# Antibody Fv design against the PLEKHA1 PH domain

The target was the PH domain of human pleckstrin homology domain-containing family A member 1.

Target sequence (residues cited without a prefix): AVIKAGYCVKQGAVMKNWKRRYFQLDENTIGYFKSELEKEPLRVIPLKEVHKVQECKQSDIMMRDNLFEIVTTSRTFYVQADSPEEMHSWIKAVSGAIV

Starting Fv (heavy chain H: and light chain L:, each numbered sequentially): VH: QVQLQESGAELVRPGASVKLSCKASGYTFTIYFMNWVKQRPGQGLEWIGNIFPSKNLINYNQKFKDKATLTVDKSSNTAYIQLSSPTSEDSAVYYCTRYSAKEYYWGQGTTLTVSA VL: DIQLTQSPALMSASPGEKVTMTCSASSSVEYMYWYQQKPRSSPKPWIYLTSNLASGVPARFSGSGSGTSYSLTISSMEAEDAATYYCQQSDIDSWTFGGGTKLELK

A model of the two together, with the target as the first chain:
């Protein structure tokens, strides 16, 4: 069952460019798709691999507002929400699911 | 206790397809990636790929894309690796390993020997 | 793919000696993992997230580094530390391992 879903802008892994992605959180995973219409995710991150989710303290270096980070065993994902309220909503939702 | 029990050693002829297994216990099989790693004698470790059972999501190292097929049987908590058209280069120990933020578990390894 | 190059491939150290081995990445990674492997055994997790010791690992071990350069250090060599050490990363959607550093007791 989906806990939270919506579009965010995410830093790409290879070129460090920022791309719009449809994020989806359920009990066990957080993943993202190229768009809401796609059946296959671009990435699925098991919540068991997530160390923490937090507001990005380096947002000025990234030159982006409403930026949060998902710290995982492999890498940190940098994600920009549409507003501060939506950013905190994502942090709360993911943090609650990893407990 | 988490355990990853791999199948026993195999001796096969070149070209005879082989399927190795990794039976998991002590945790919820469907919500972690299961990884496969190859180690040839006297050589280092190579990641083959992984599979996320609940979503049937599979990622392959490009080097192994045409060699290995990863599957799972969720009812028996077992992961499989099938090797097509084995050659002597496929003679190795194959490990399954499960990974998380706090814990890392490895199977004991399965030795595959491809005879000439 | 990110290539990991471990140096040296082979080294030896006497008991009590400080040991340092390196792992160099072909492009920047955020975290490095280290494994210890002894003959006829599966690799054992040794260091995770660059600098954290896995359960049961003696305090004489440490890990450090960032970007493209990482290291594993043993402050004072013990006989039981003789093994092969592998570095590993997964920052770009796949795992890569270094070629290993074999550490022998001198």

Every structure and effect described here came from computational prediction, not from measurement.

## CDR-H1 and CDR-H2

Variant 1 combined H:p.Tyr32Thr and H:p.Phe52Val. Should the pair be adopted, the model predicted, the target would be held far more weakly than by the starting design, which remained the template. H:Tyr32 had rested against Lys48 in a target helix, and H:Phe52 against Thr29 and Pro46. With both rings replaced by short, branched side chains, the binder could not be placed reliably. Lost packing was a plausible cause, although neither edit was tested alone.

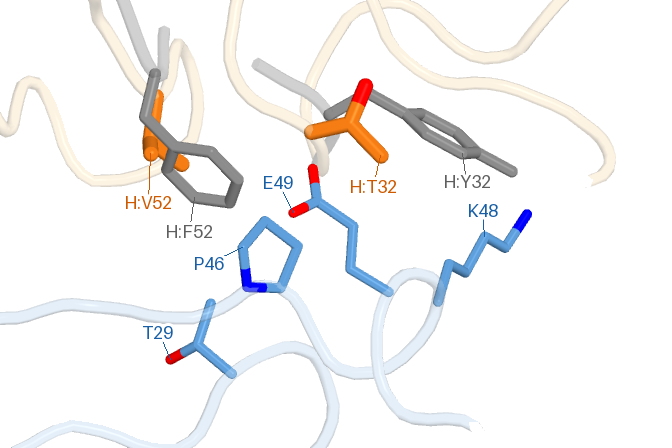
H:p.Tyr32Thr and H:p.Phe52Val near Thr29, Pro46, Lys48 and Glu49, with old side chains gray, new ones orange and target residues blue. These views use one predicted model apiece and draw its polar contacts as dashes; the description keeps to bonds found in a majority of the models.

In our computational screen, H:p.Tyr32Leu with H:p.Phe33Ala (variant 2) was predicted to weaken binding greatly. These neighboring rings had covered Lys48 and Pro46, respectively, and without them the binding arrangement was again uncertain. Leucine and alanine were both nonpolar, which suggested that this surface needed size or flatness as well as hydrophobicity. The template was kept.

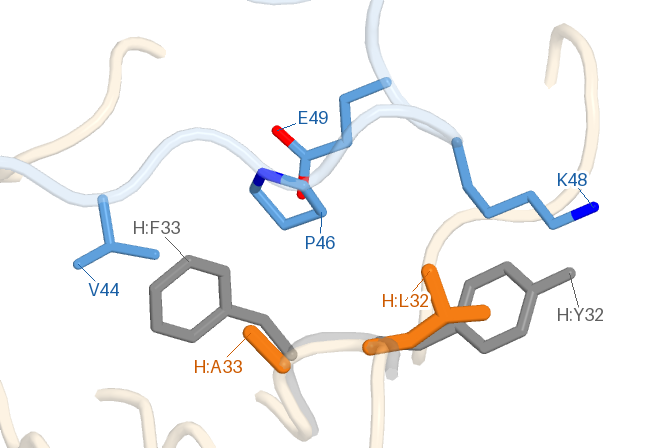
H:p.Tyr32Leu and H:p.Phe33Ala, laid onto the earlier design's pose, near Val44, Pro46, Lys48 and Glu49.

Introduced into the template, H:p.Leu57Phe (variant 3) was a predicted improvement for binding. The leucine had reached only Val44, whereas the phenylalanine extended along that target strand to Arg43 and the adjoining loop residue Pro41. H:Phe33 and H:Phe52 also came into contact with Val44. The broader ring probably helped by burying more of this partly nonpolar stretch, and the variant became the template.

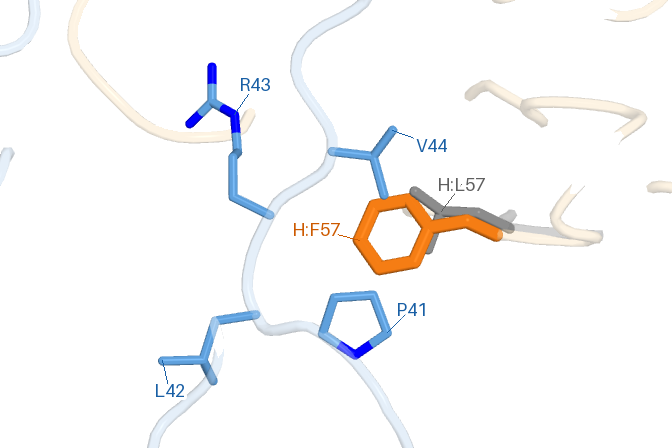
H:p.Leu57Phe beside Pro41, Leu42, Arg43 and Val44.

## CDR-L1 and the heavy-chain contacts around Pro46 and Lys48

Variant 4 paired H:p.Tyr99Phe with L:p.Glu30Leu, and the computed call was no appreciable difference. In CDR-H3, H:Phe99 only grazed Glu49, on which the tyrosine had packed. L:Leu30 gave up the glutamate's hydrogen bonds to Thr76 and lay against Ser74 and Arg75 in the target loop. Elsewhere, L:Asp91 gained a salt bridge to Arg43, while H:Ala101 lost its backbone hydrogen bond to Lys48. Gains and losses may have cancelled, and neither edit was retained.

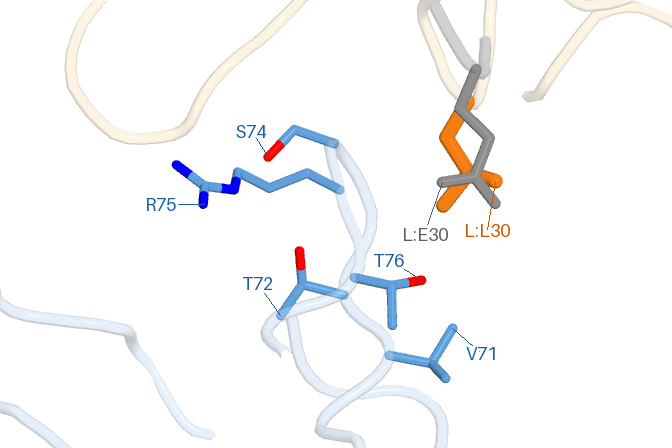
L:p.Glu30Leu near Val71, Thr72, Ser74, Arg75 and Thr76, with the old binder laid onto the new pose.

Variant 5 evaluated L:p.Glu30Asn. This binder was predicted to bind more strongly than the template, and replaced it. The shorter, neutral asparagine packed on Arg75 and dropped the hydrogen bonds to Thr76, while L:Asp93 stopped packing on Arg43. These contacts did not explain the gain. Since leucine had also removed the charge, with no net benefit in its paired variant, the small polar amide may itself have mattered.

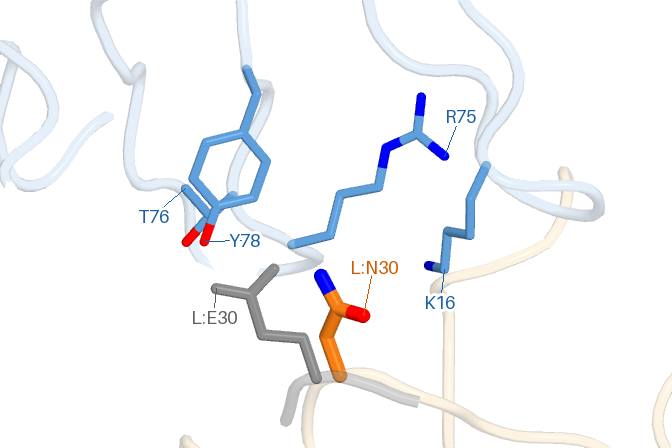
L:p.Glu30Asn near Lys16, Arg75, Thr76 and Tyr78.

With H:p.Phe33Ile (variant 6), the predicted affinity for the target fell sharply. Phenylalanine had spanned Val44 and Pro46, but isoleucine reached only Pro46, and H:Lys55 lost its packing on Thr29. This single edit showed that the position was sensitive in its own right. As with alanine earlier, an aliphatic side chain apparently could not replace the flat ring, so phenylalanine stayed.

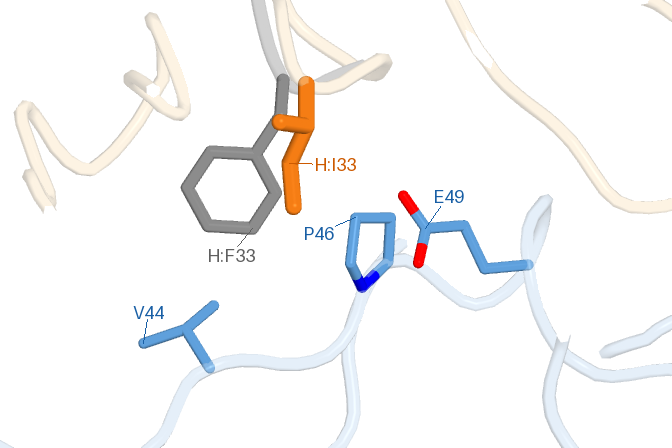
H:p.Phe33Ile near Val44, Pro46 and Glu49.

Variant 7 brought together H:p.Ile31Ser, H:p.Ala101Gly and L:p.Tyr31Arg. Should all three be adopted, the target was expected to be held much more weakly. H:Ser31 still touched Lys48 but lost Asn28. H:Gly101 lost the alanine's backbone bond to Lys48 and its packing on Glu49, and H:Ser100 also left Lys48. L:Arg31 kept the tyrosine's contacts with Arg75 and Thr76 and added hydrogen bonds to the backbone of Thr72 and Thr73. The extra bonds may have been outweighed by a looser grip around Lys48, or by the positive charge placed near Arg75. The template was unchanged.

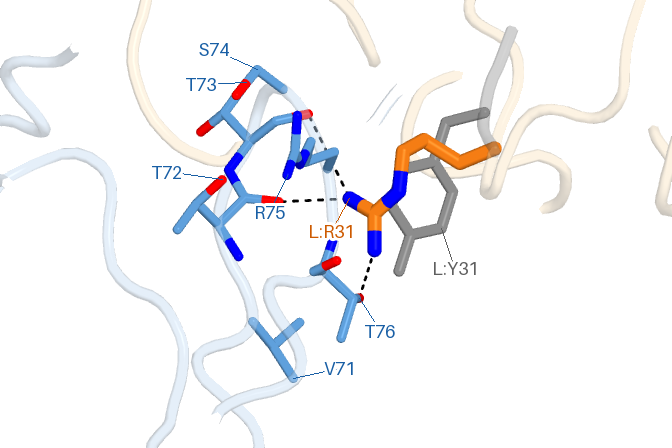
L:p.Tyr31Arg beside Val71, Thr72, Thr73, Ser74, Arg75 and Thr76.

In the screen, L:p.Tyr33Thr (variant 8) was predicted to leave binding essentially unchanged. The tyrosine had packed on Thr73 and hydrogen-bonded to its backbone, while the threonine made no lasting contact with the target. An exposed hydrogen bond often adds little because water can replace it, which may have been the case here. The edit was not carried forward.

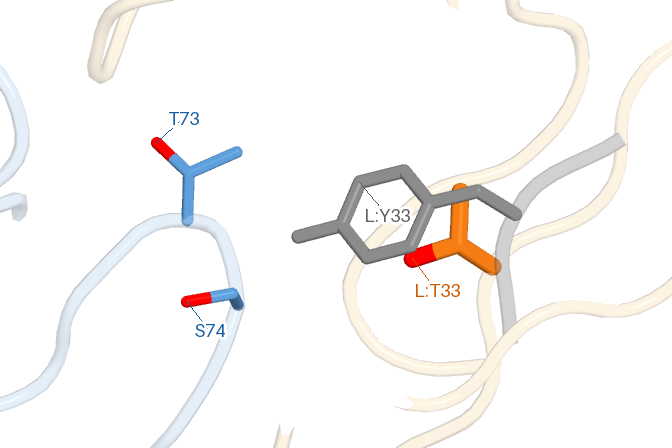
L:p.Tyr33Thr near Thr73 and Ser74.

Introduced alone, L:p.Tyr31Lys (variant 9) was a predicted setback for binding. The tyrosine's packing on Arg75 and hydrogen bond to Thr76 gave way to a glancing contact with Thr76. Like the earlier arginine, lysine put a flexible, positively charged side chain where a ring had met Arg75, and either property could have been costly. The template kept its tyrosine.

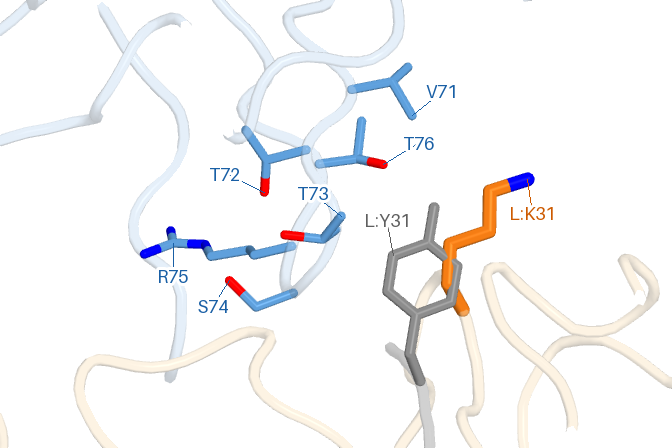
L:p.Tyr31Lys near Val71, Thr72, Thr73, Ser74, Arg75 and Thr76.

## CDR-H3 and the light chain at His51 and Thr73

Variant 10 joined H:p.Tyr99Ser to H:p.Ala101Leu, and the computed call was better. Serine, like the tyrosine in that template, hardly met Glu49. H:Leu101 preserved the backbone bond to Lys48 and the packing on Glu49 and His51, and also reached Val50. L:Asn30 gained hydrogen bonds to the backbone of Thr72 and Ser74, while contacts were lost from H:Ile31 to Lys48, H:Phe33 to Val44 and L:Tyr33 to the Thr73 backbone. Fuller packing by leucine was a reasonable explanation, but the serine might have made room for the adjustment. Both edits entered the template.

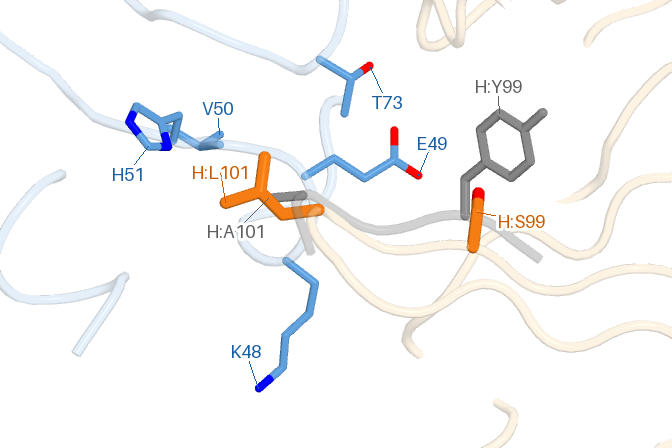
H:p.Ala101Leu and H:p.Tyr99Ser near Lys48, Glu49, Val50, His51 and Thr73.

Variant 11 evaluated H:p.Tyr32Gln, L:p.Ser28Gln and L:p.Ser90Thr together. It was predicted to bind far more weakly than the template and was dropped. Beforehand, H:Tyr32 had packed on Lys48, L:Ser28 had brushed Ser74, and L:Ser90 in CDR-L3 had formed a backbone hydrogen bond with Thr73. Afterward, no trustworthy arrangement emerged. Loss of H:Tyr32 was shared with variants 1 and 2, making it a suspect, but larger side chains might also have crowded the target loop.

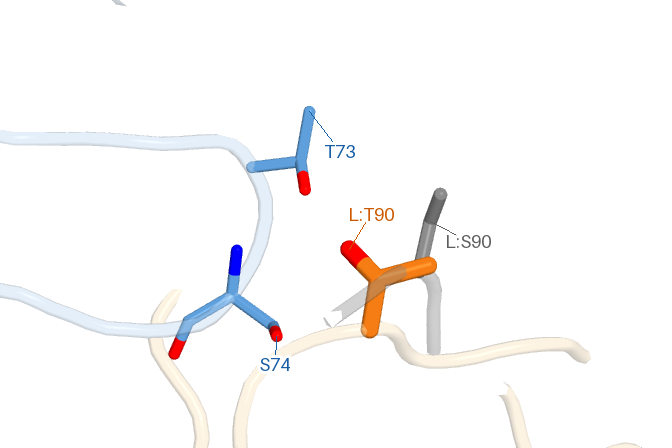
L:p.Ser90Thr, laid onto the earlier design's pose, near Thr73 and Ser74.

With H:p.Phe52Tyr, H:p.Ser99Asn and L:p.Tyr31Phe (variant 12), the predicted affinity rose. H:Tyr52 retained the ring contacts with Thr29, Val44 and Pro46, and H:Asn99 made a hydrogen bond to Glu49, which serine had scarcely reached. By this stage L:Tyr31 sat against His51 and Thr73. Phenylalanine kept that packing and the backbone bond to Thr73, losing only the hydrogen bond to His51, and L:Ser90 gained a hydrogen bond to Thr73. Adding polar contacts while preserving both rings may have been the advantage, though no edit could be credited alone. All three joined the template.

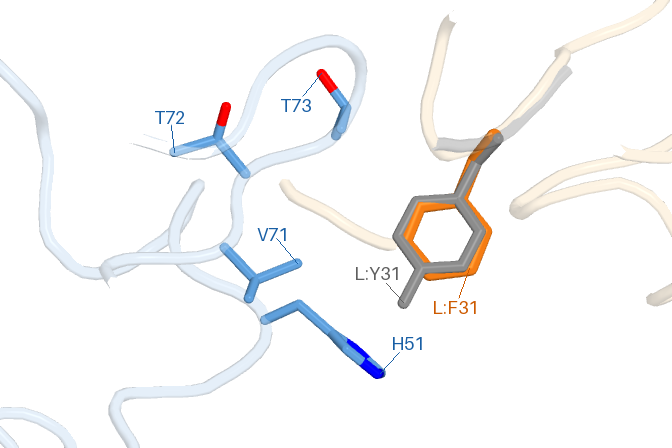
L:p.Tyr31Phe near His51, Val71, Thr72 and Thr73.

## Charged and polar contacts, and the rings beside them

Variant 13 carried H:p.Lys55Asn and L:p.Asp91Leu. Should they be adopted, the modelled target would be held more weakly. H:Lys55 had formed a salt bridge with Asp26 and packed on Thr29 and Val44, whereas asparagine only skimmed Pro41 and Val44. L:Leu91 reproduced the aspartate's contacts with Ser74 and Arg75. A few contacts appeared elsewhere, but L:Val29, L:Phe31 and L:Gln89 each lost one with Thr73 or Ser74. The broken salt bridge was a likely cost, though removing a negative charge near Arg75 could also have contributed. Neither edit was kept.

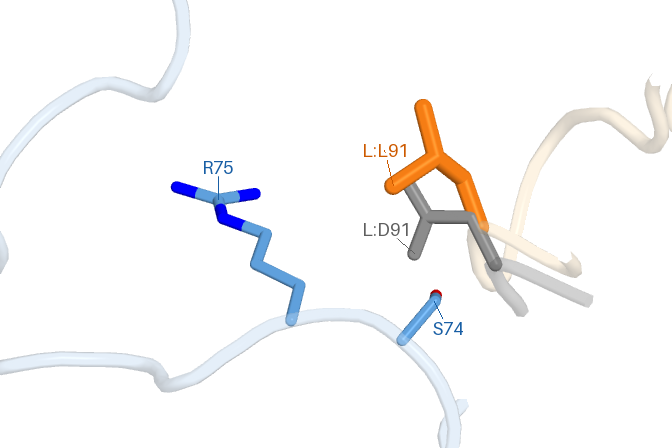
L:p.Asp91Leu beside Ser74 and Arg75.

In the screen, H:p.Ser100Thr (variant 14) was predicted to leave binding about the same. Threonine's additional methyl group turned a marginal contact with Lys48 into packing, and L:Asn30 gained a backbone bond to Thr73. These additions were apparently too minor to matter, and the template retained serine.

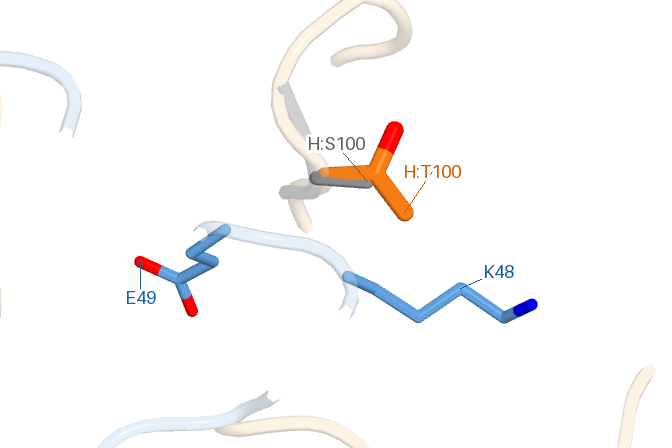
H:p.Ser100Thr near Lys48 and Glu49.

Introduced into the same template, L:p.Phe31Met (variant 15) was a computed setback for binding. Methionine kept the packing on His51 and Thr73 and the backbone bond to Thr73, but L:Ser90 lost a hydrogen bond to Thr73. Together with the lysine and arginine results, this suggested that a rigid ring supported this region better than a flexible chain. Phenylalanine was retained.

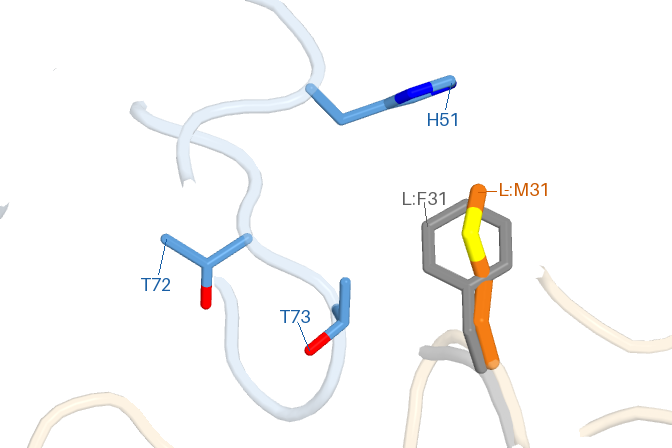
L:p.Phe31Met near His51, Thr72 and Thr73.

Variant 16 made the edit H:p.Tyr32Glu, and the computed call was worse. Glutamate still packed on Lys48 and added a salt bridge to it, while L:Val29 lost contact with Ser74. Charged groups pay to shed water, and the new ion pair probably did not make up for the missing ring. That reading also fitted the variants with threonine, leucine or glutamine here. Tyrosine stayed.

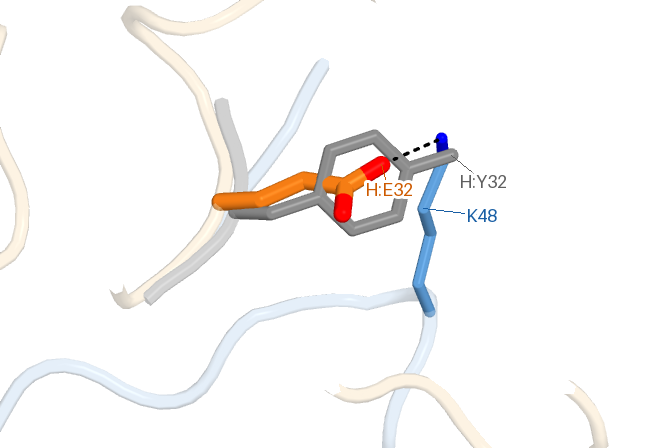
H:p.Tyr32Glu beside Lys48.

## The interface as a whole

Variant 12 was the best design overall, with a confidently modelled interface and far better predicted binding than the start. Relative to the starting sequence, it carried H:p.Phe52Tyr, H:p.Leu57Phe, H:p.Tyr99Asn, H:p.Ala101Leu, L:p.Glu30Asn and L:p.Tyr31Phe.

Final sequence: VH: QVQLQESGAELVRPGASVKLSCKASGYTFTIYFMNWVKQRPGQGLEWIGNIYPSKNFINYNQKFKDKATLTVDKSSNTAYIQLSSPTSEDSAVYYCTRNSLKEYYWGQGTTLTVSA VL: DIQLTQSPALMSASPGEKVTMTCSASSSVNFMYWYQQKPRSSPKPWIYLTSNLASGVPARFSGSGSGTSYSLTISSMEAEDAATYYCQQSDIDSWTFGGGTKLELK

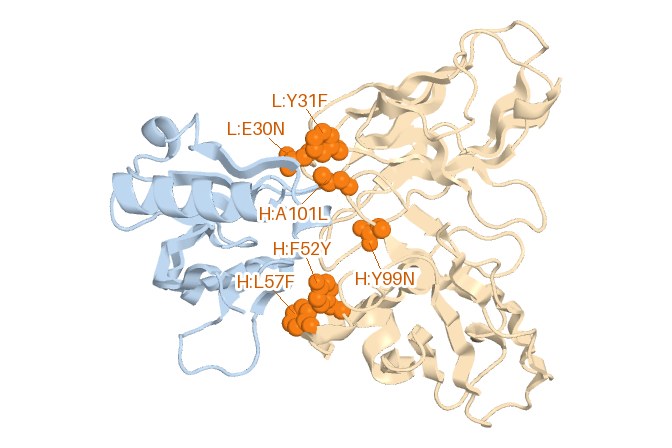
The whole final complex, with the target pale blue, the binder pale orange and side chains that differ from the start as orange spheres.

The predictions favored aromatic coverage of the target from Pro41 to Lys48, with H:Phe57 along the strand, H:Phe33 on Pro46 and H:Tyr32 on Lys48. Against the Thr72–Thr76 loop, they favored a small neutral amide, L:Asn30, and a ring, L:Phe31, which also reached His51. Single edits supported each of these choices.

Support for the others came only from combined edits: a ring at H:52 over Thr29, Val44 and Pro46, leucine at H:101 along Glu49 to His51, asparagine at H:99 for Glu49, and lysine at H:55 opposite Asp26. Threonine at L:33 or H:100 made little difference.

The predictions argued against replacing the rings at H:32, H:33 and L:31 with nonaromatic side chains, even for a new salt bridge, and against lysine or arginine at L:31.